Substitutions in a nanobody directed at a DinB family protein

The target is a DinB family protein from Acidobacteriaceae: MKSLAIAGDRAQLLARIAELCPADRACWGRMNAWQMVRHLTEAIRVPLGEKEVSEATGLFQRTLLKWGALWAPSPWPKGVPTMPELDQCRLGAETGDFELTRSDLLALISRLCEAGIEGRRHPYFGAMTRHEWLRWGYLHTDHHLRQFGR

The starting nanobody, numbered sequentially like the target, is: QVQLQESGGGLVQAGGSLRLSCAASERTSRILRMGWFRQGPGKEREFAAAILWVSGKAYYADSVKGRFTISRDNDKNTVYLQMNSLKPDDTAVYYCAARLYPGYRAVTSPDDFDYWGQGTQVTVSS

A model of the two together, with the target as the first chain:
């Protein structure tokens, strides 16, 4: 099972991020490449304790949904809505230096791998261990990279 | 929060050199980038140089490229600006700036930086 905790898996994921271009188009959903990189970056701030988001948790989300999302062999479903605080399409089409935004994402992935994230709460899955967070980080990033053909 | 302390400014003759330092009070490796901006008499604050903290990649304004070198010491949370071949037009207050959280603007924009130092005067006489 792939995870940000595994150096080889992390290195491959970082290489895929490095191949992103501002002109890349989504295979599904409404985000452009800028918005996707911002989404990934802002989502990582949640377990880092830098960003608060609304919770949509319950017994099902903390059990079956969490287990299926983290450990089932299937890819994540396309088009699942994100929390409003992470929805980059609602924030408008503000642009800037794509290379800089991508560099911030790379730095935050590194920070996530070394931070004290044990027990931080996911908006759906509730409290997660460091192992679960690093698995989630891989899957979430992989999902959106696949969304953009990478 | 972070506090930034510049040092190394002063008076120098044209063609001379100065080295500016800026120490950040942040004790964690949460700095994403640091930079230098300058404000000459009667002018707006303009970008001089910036460095990405993790990779060490540097950016320079065209007006200083080849003459200024930005560097950092990760262990001391300190950024340096080596200024060579100084010209009277380089006379300005030089401000250190830092960003700790992801930004979505160009590194050359003052709006990309959240924390600023008090500034240090550099005066280049002809």
């Amino acid at each position: 099972m792939k995870s940000l905790a595994i150096a080889g898996d992390r290195a491959q994921l970082l290489a895929r991020i490095a191949e992103l271009c501002p002109a890349d188009r989504a295979c599904w959903g409404r985000m452009n490449a800028w918005q996707m990189v911002r989404h990934l970056t802002e989502a990582i701030r949640v377990p880092l304790g830098e960003k608060e988001v609304s919770e949509a948790t319950g017994l099902f989300q903390r059990t079956l949904l969490k287990w299926g999302a983290l450990w089932a062999p299937s890819p994540w479903p396309k088009g699942v809505p994100t929390m409003p605080e992470l929805d980059q399409c609602r924030l408008g089409a503000e642009t800037g230096d794509f290379e800089l935004t991508r560099s911030d994402l790379l730095a935050l992935i590194s920070r996530l791998c070394e931070a004290g994230i044990e027990g931080r709460r996911h908006p759906y899955f509730g409290a997660m261990t460091r192992h679960e967070w690093l698995r989630w980080g891989y899957l979430h990033t992989d999902h959106h990279l696949r969304q953009f053909g990478r | 929060q972070v506090q930034l302390q510049e040092s190394g400014g002063g008076l120098v003759q044209a063609g001379g050199s100065l080295r500016l330092s800026c120490a950040a009070s942040e004790r964690t490796s949460r700095i994403l980038r640091m930079g230098w901006f300058r404000q000459g008499p009667g002018k707006e604050r303009e970008f001089a140089a910036a460095i990405l903290w993790v990779s060490g990649k540097a950016y320079y304004a065209d007006s200083v490229k080849g003459r200024f070198t930005i560097s950092r010491d990760n262990d001391k949370n300190t950024v340096y600006l080596q200024m060579n071949s100084l010209k009277p037009d380089d006379t300005a207050v030089y401000y250190c700036a830092a960003r700790l959280y992801p930004g979505y603007r160009a590194v050359t924009s003052p709006d990309d930086f959240d924390y600023w130092g008090q500034g240090t005067q550099v005066t280049v006489s002809s």

All structures and effects on binding described here come from computation, not from experiment.

The first candidate makes two substitutions in the binder's CDR3, Leu100Asn and Arg105Lys. Leu100 only grazes target Arg111, while Arg105 forms a salt bridge with target Glu94. The candidate is predicted to bind more tightly and becomes the current lead. Asn100 hydrogen-bonds to Arg111 through its backbone, whereas Lys105 loses the salt bridge and only brushes target Thr95, Asp97 and Leu100. A polar residue may sit better than leucine beside the charged Arg111, although neither substitution is tested alone.

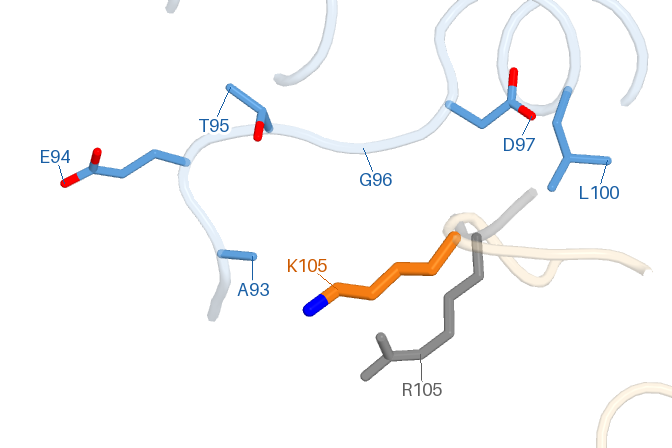
Arg105Lys near target Glu94, Thr95 and Asp97, with the old side chain gray, the new one orange and target residues blue. In every panel, a dashed line is a polar contact in that particular model; the description keeps to bonds found in a majority of the models.

Arg30Asp in CDR1 is next combined with Ser55Thr in CDR2. The backbone of Arg30 hydrogen-bonds to target Arg111, and Ser55 makes marginal contact with target Ser103. Computed binding goes up, and both substitutions join the current lead. Asp30 keeps little contact with Arg111, but Thr55 packs against Ser103. Threonine's extra methyl group may fill a small gap, and removing one of two neighboring positive charges may relieve repulsion.

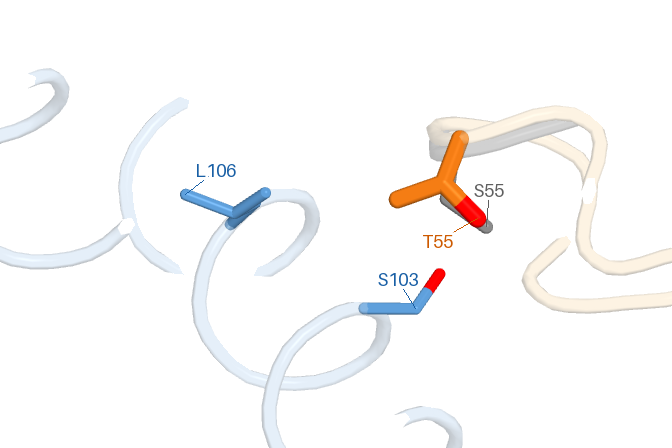
Ser55Thr beside target Ser103 and Leu106.

Leu52Tyr and Tyr59Val in CDR2 come together with Val107Ile in CDR3. Leu52 rests on target Leu100 and Ser103, Tyr59 packs against and hydrogen-bonds to target Asp97, and Val107 also touches Leu100. Predicted affinity falls sharply, and the substitutions are discarded. No reliable bound arrangement emerges, so new contacts cannot be assigned. Valine cannot replace the tyrosine's hydroxyl, and a ring at position 52 might crowd the surface that leucine fits.

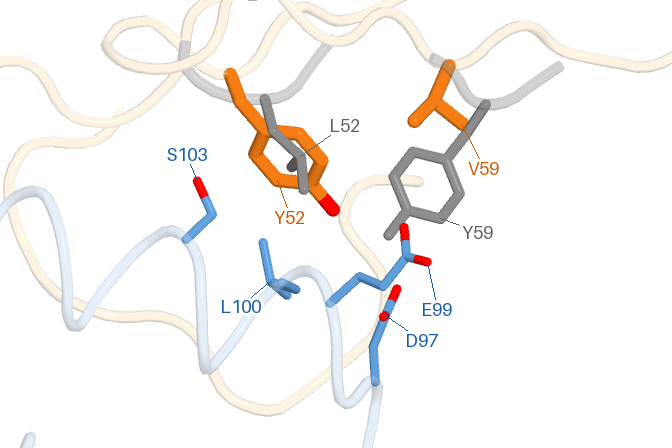
Leu52Tyr and Tyr59Val with target Asp97, Glu99, Leu100 and Ser103.

Gly103Tyr and Tyr104Ser shift an aromatic ring one place along CDR3. The Gly103 backbone hydrogen-bonds to target Asp104. Tyr104 packs against target Trp34, Arg38, Thr41, Glu42 and Thr101, hydrogen-bonds to Glu42, and shares a backbone hydrogen bond with Asp97. This candidate underperforms in silico and is set aside. Tyr103 packs against target Arg38, Glu42 and Arg45 and hydrogen-bonds to the first two, but Ser104 merely skims target Leu100. The bond to Asp104 disappears, as does the packing of binder Thr55. The relocated ring apparently makes up for only part of what is lost.

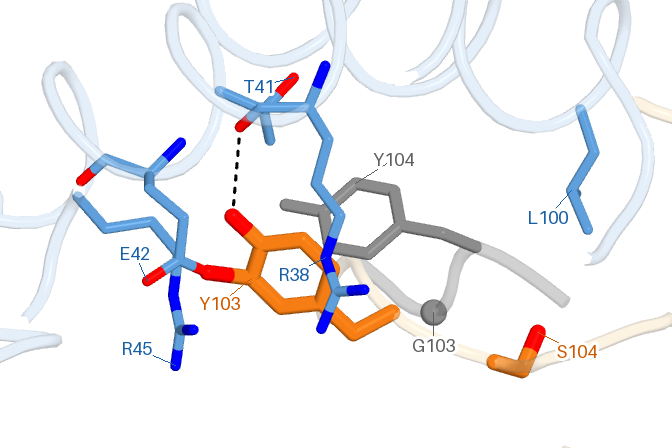
Gly103Tyr and Tyr104Ser near target Arg38, Glu42 and Arg45, with the old binder laid onto the new pose.

The next candidate carries Tyr59Asn and Tyr104Asn, replacing the binder's contact with target Asp97 from CDR2 and its ring among target Trp34, Arg38 and Glu42. The pair is predicted to be very harmful and is not kept. The complex is too uncertain to interpret. Asparagine can form hydrogen bonds, but it probably lacks the reach and broad packing surface of the tyrosines.

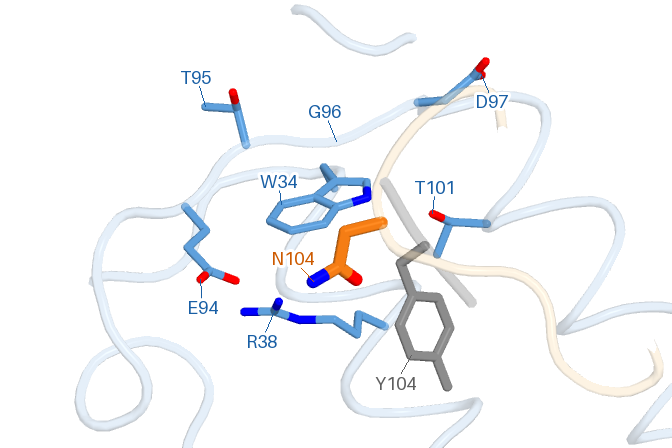
Tyr104Asn, laid onto the earlier design's pose, near target Trp34, Arg38, Asp97 and Thr101.

Pro102Asn and Tyr104Glu both alter CDR3. Pro102 nestles against target Thr41, Arg45, Asp104 and Leu108, and Tyr104 supplies the hydrogen bond to target Glu42 along with its extensive packing. Computed binding goes down steeply, leaving the current lead in place. No dependable pose is found. Losing proline may loosen the loop, while glutamate would bring a negative charge toward Glu42.

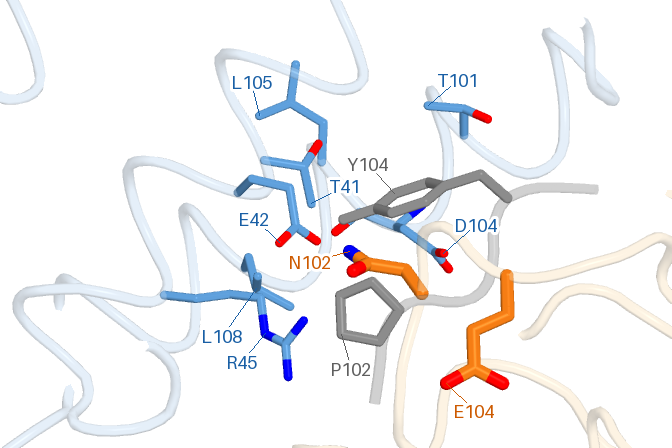
Pro102Asn and Tyr104Glu, laid onto the earlier design's pose, with target Thr41, Glu42, Arg45 and Leu108.

Asp30Tyr and Val107Tyr introduce rings where the binder has a light contact with target Arg111 and a packing contact with target Leu100, respectively. The candidate is predicted to bind more weakly and is dropped. Tyr30 packs against Arg111 and makes a backbone hydrogen bond to it, but Tyr107 has hardly any contact with Leu100. A compact aliphatic side chain may fit that leucine better, and the added contacts at position 30 do not rescue the pair.

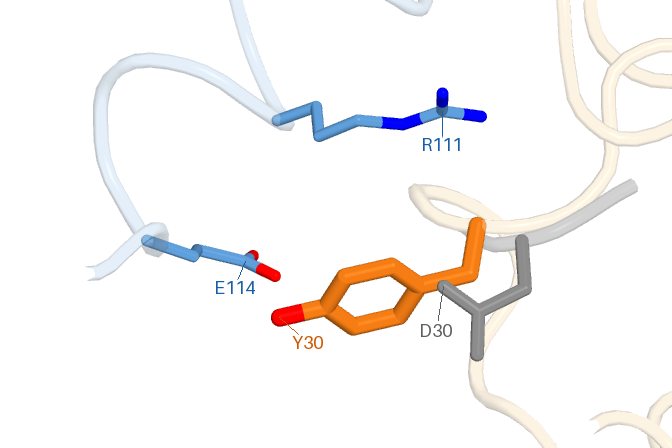
Asp30Tyr beside target Arg111 and Glu114.

Three CDR3 substitutions follow: Tyr101Lys, Ser109Gly and Pro110Leu. Tyr101 lies against target Glu50, while Ser109 and Pro110 have no persistent partner on the target. Predicted affinity rises, making this candidate the current lead. None of the new residues contacts the target consistently. Elsewhere in the binder, however, the Asp30 backbone bonds to target Arg111, the Tyr104 backbone bonds to target Thr101, and Lys105 packs against target Trp34. The effect is probably indirect, perhaps because exchanging a proline and adding a glycine lets the loop settle differently.

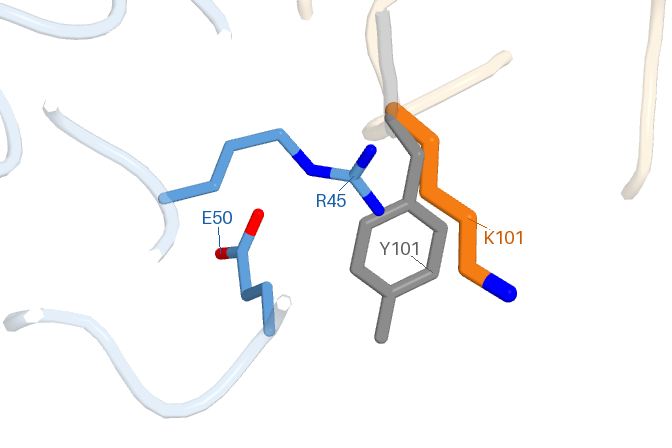
Tyr101Lys near target Arg45 and Glu50.

Ala58Thr in CDR2 and Asp112Leu in CDR3 change binder residues that have no lasting contact with the target. Together they are predicted to be harmful, and neither is retained. The replacements also stay clear of the target, so the contacts do not explain the result.

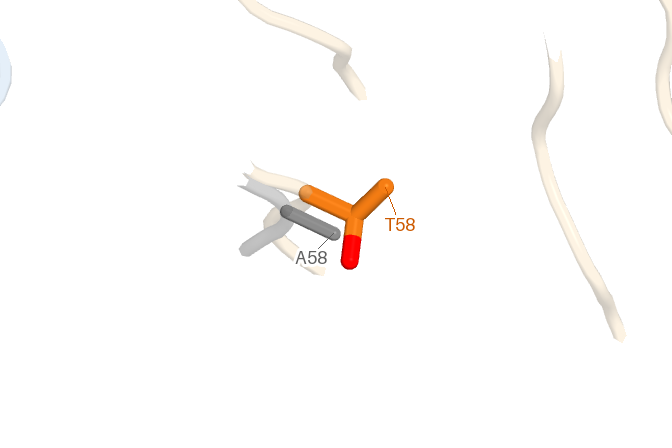
Ala58Thr, with no target residue close enough to be drawn.

Within CDR1, Asp30Arg restores the starting residue and Leu32Phe enlarges a nonpolar one. Asp30 makes its backbone bond to target Arg111, and Leu32 packs against target Asp104 and Leu108. The candidate underperforms badly in silico and is rejected. Arg30 loses the bond and places its positive charge close to Arg111. Phe32 extends its packing to target Ala107 and Arg111, but binder Pro102 loses contact with Leu108. Charge repulsion and displacement of a neighbor could both contribute.

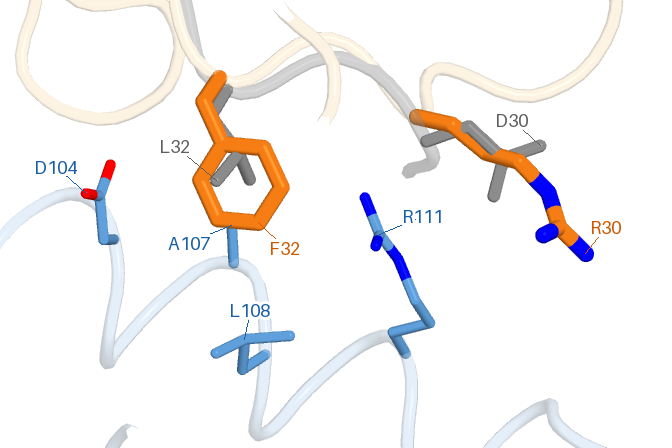
Asp30Arg and Leu32Phe with target Asp104, Ala107, Leu108 and Arg111.

Asp30Glu, Thr55Lys and Tyr104Phe touch all three binding loops. The original residues provide the backbone bond to target Arg111, the packing on target Ser103, and the ring that hydrogen-bonds to target Glu42. This combination is predicted to bind far more weakly, so the current lead stands. It yields no trustworthy pose. Phenylalanine lacks the hydroxyl that can bond to Glu42, although the longer side chains at positions 30 and 55 may also interfere.

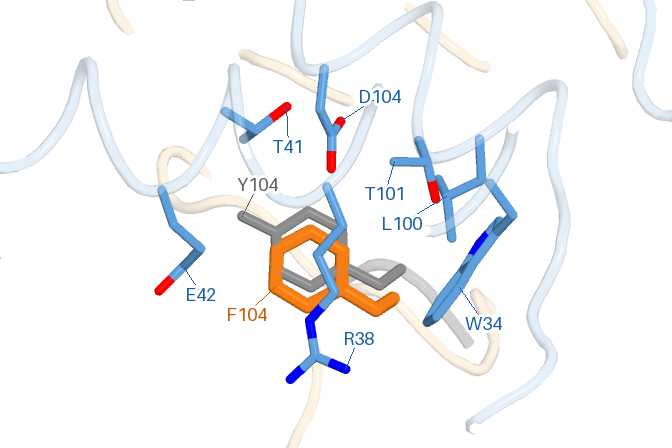
Tyr104Phe among target Trp34, Arg38, Thr41, Glu42 and Thr101.

Another candidate combines Ser29Phe in CDR1 with Lys105Gly and Val107Ile. Ser29 hydrogen-bonds to target Glu114 and, through its backbone, to Arg111. Lys105 by now packs against target Trp34 and Glu94, forms a salt bridge with Glu94, and bonds to the backbone of Thr95. Val107 rests on target Leu100. Computed binding is essentially unchanged, and the substitutions are not adopted. Phe29 has no stable contact, Gly105 only grazes Leu100, and Ile107 preserves valine's packing. Binder Tyr104 also loses its Thr41 contact and its backbone bonds to Asp97 and Thr101. These losses cost surprisingly little, suggesting that they are dispensable or somehow offset.

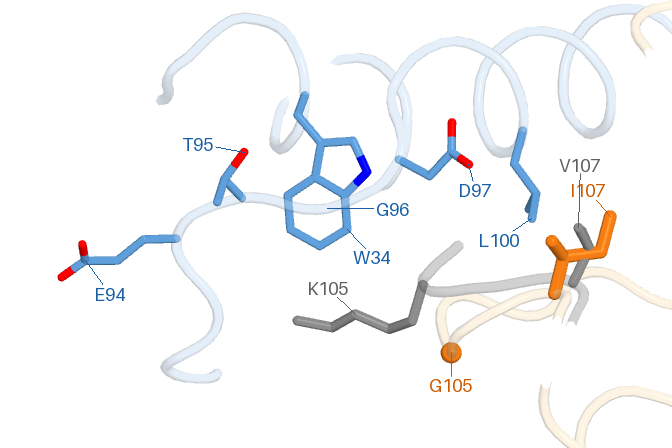
Lys105Gly and Val107Ile near target Trp34, Glu94, Thr95 and Leu100.

Arg33Asn in CDR1 is paired with Asn100Asp. Binder Arg33 packs against target Leu100, and binder Asn100 bonds through its backbone to target Arg111. The pair is predicted to be harmless but offers no clear gain, so it is not carried forward. Asp100 keeps the backbone bond, while Asn33 largely withdraws from Leu100. Binder Arg99 gains a salt bridge with target Asp104, Leu52 reaches target Glu99, and Lys105 gains a backbone bond with target Asp97. Meanwhile binder Leu32 leaves Asp104 and Leu108, and Pro102 leaves Thr41. The gains and losses appear to cancel.

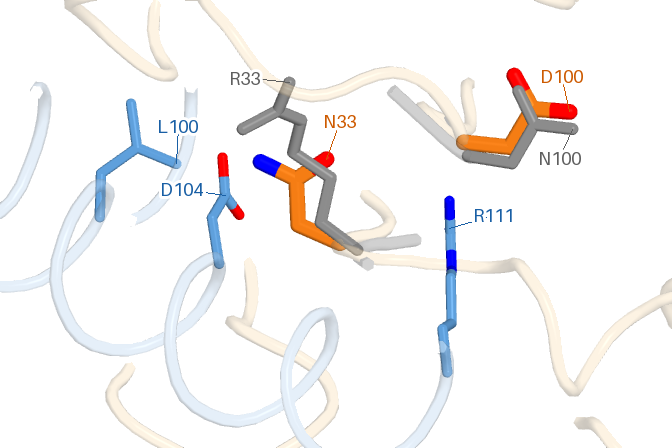
Arg33Asn and Asn100Asp with target Leu100, Asp104 and Arg111.

Ser29Trp and Pro102Thr replace the serine that bonds to target Arg111 and Glu114 and the proline lodged among target Thr41, Arg45, Asp104 and Leu108. Predicted affinity falls a long way, and the current lead is retained. Trp29 only brushes Arg111. Thr102 hydrogen-bonds to Arg45 and still packs against Asp104 and Leu108, but its neighbors slip: binder Gly103 loses its bond to Asp104, Tyr104 leaves Thr41, and Leu32 leaves Leu108. Because a candidate containing Phe29 showed little change, the loss of proline's backbone constraint is the likelier cause, though tryptophan may contribute.

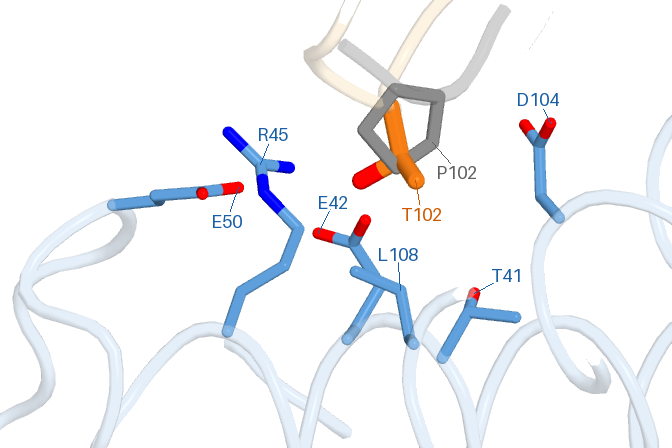
Pro102Thr near target Thr41, Arg45, Asp104 and Leu108.

Arg33Trp is tried together with Tyr104Phe. Arg33 leans on target Leu100, and Tyr104 packs between target Trp34, Arg38 and their neighbors while bonding to Glu42. Computed binding goes down greatly, and the candidate is abandoned. No credible pose is obtained. Both candidates containing Phe104 behave this way, which points to the missing hydroxyl, although a bulky tryptophan could disrupt the interface by itself.

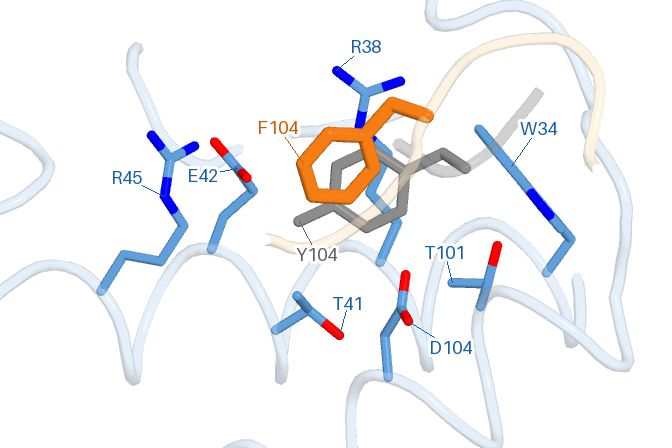
Tyr104Phe with target Trp34, Arg38, Glu42 and Thr101.

The best design overall carries Arg30Asp, Ser55Thr, Leu100Asn, Tyr101Lys, Arg105Lys, Ser109Gly and Pro110Leu. It is predicted to bind much more tightly than the starting nanobody, with moderate confidence in the modelled interface.

Its sequence is: QVQLQESGGGLVQAGGSLRLSCAASERTSDILRMGWFRQGPGKEREFAAAILWVTGKAYYADSVKGRFTISRDNDKNTVYLQMNSLKPDDTAVYYCAARNKPGYKAVTGLDDFDYWGQGTQVTVSS

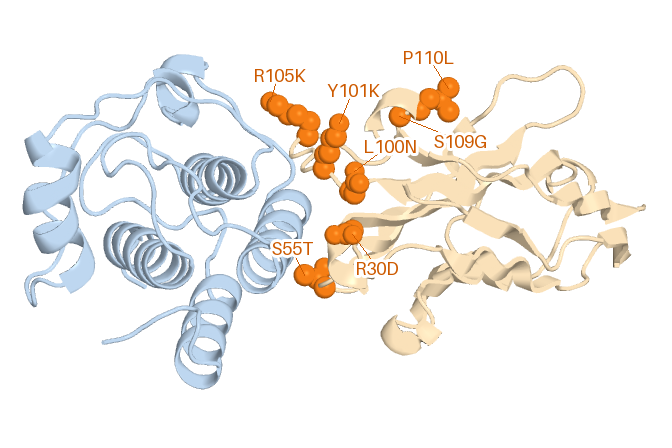
The final complex, with the target pale blue, the binder pale orange and side chains that differ from the start shown as orange spheres.

Against this largely helical surface, the predictions favor keeping binder Pro102, Gly103 and Tyr104 together. Proline packs by target Arg45 and Leu108, the glycine backbone bonds to target Asp104, and tyrosine offers both a ring for packing and a hydroxyl for target Glu42. Every candidate that replaces one of them underperforms in silico, though always alongside other substitutions.

Around this core, the predictions favor modestly sized aliphatic residues at binder positions 32, 52 and 107 against target Leu108 and Leu100, threonine at 55 against target Ser103, and tyrosine at 59 to reach target Asp97. Near target Arg111, they favor aspartate at 30 and asparagine or aspartate at 100, both bonding through the backbone. Ser29, Arg33 and Lys105 appear more negotiable, and CDR3 residues that never touch the target can still matter. The changes to avoid are a positive charge at 30, larger rings forced into snug aliphatic sites, and any loss of the proline at 102 or the tyrosine at 104.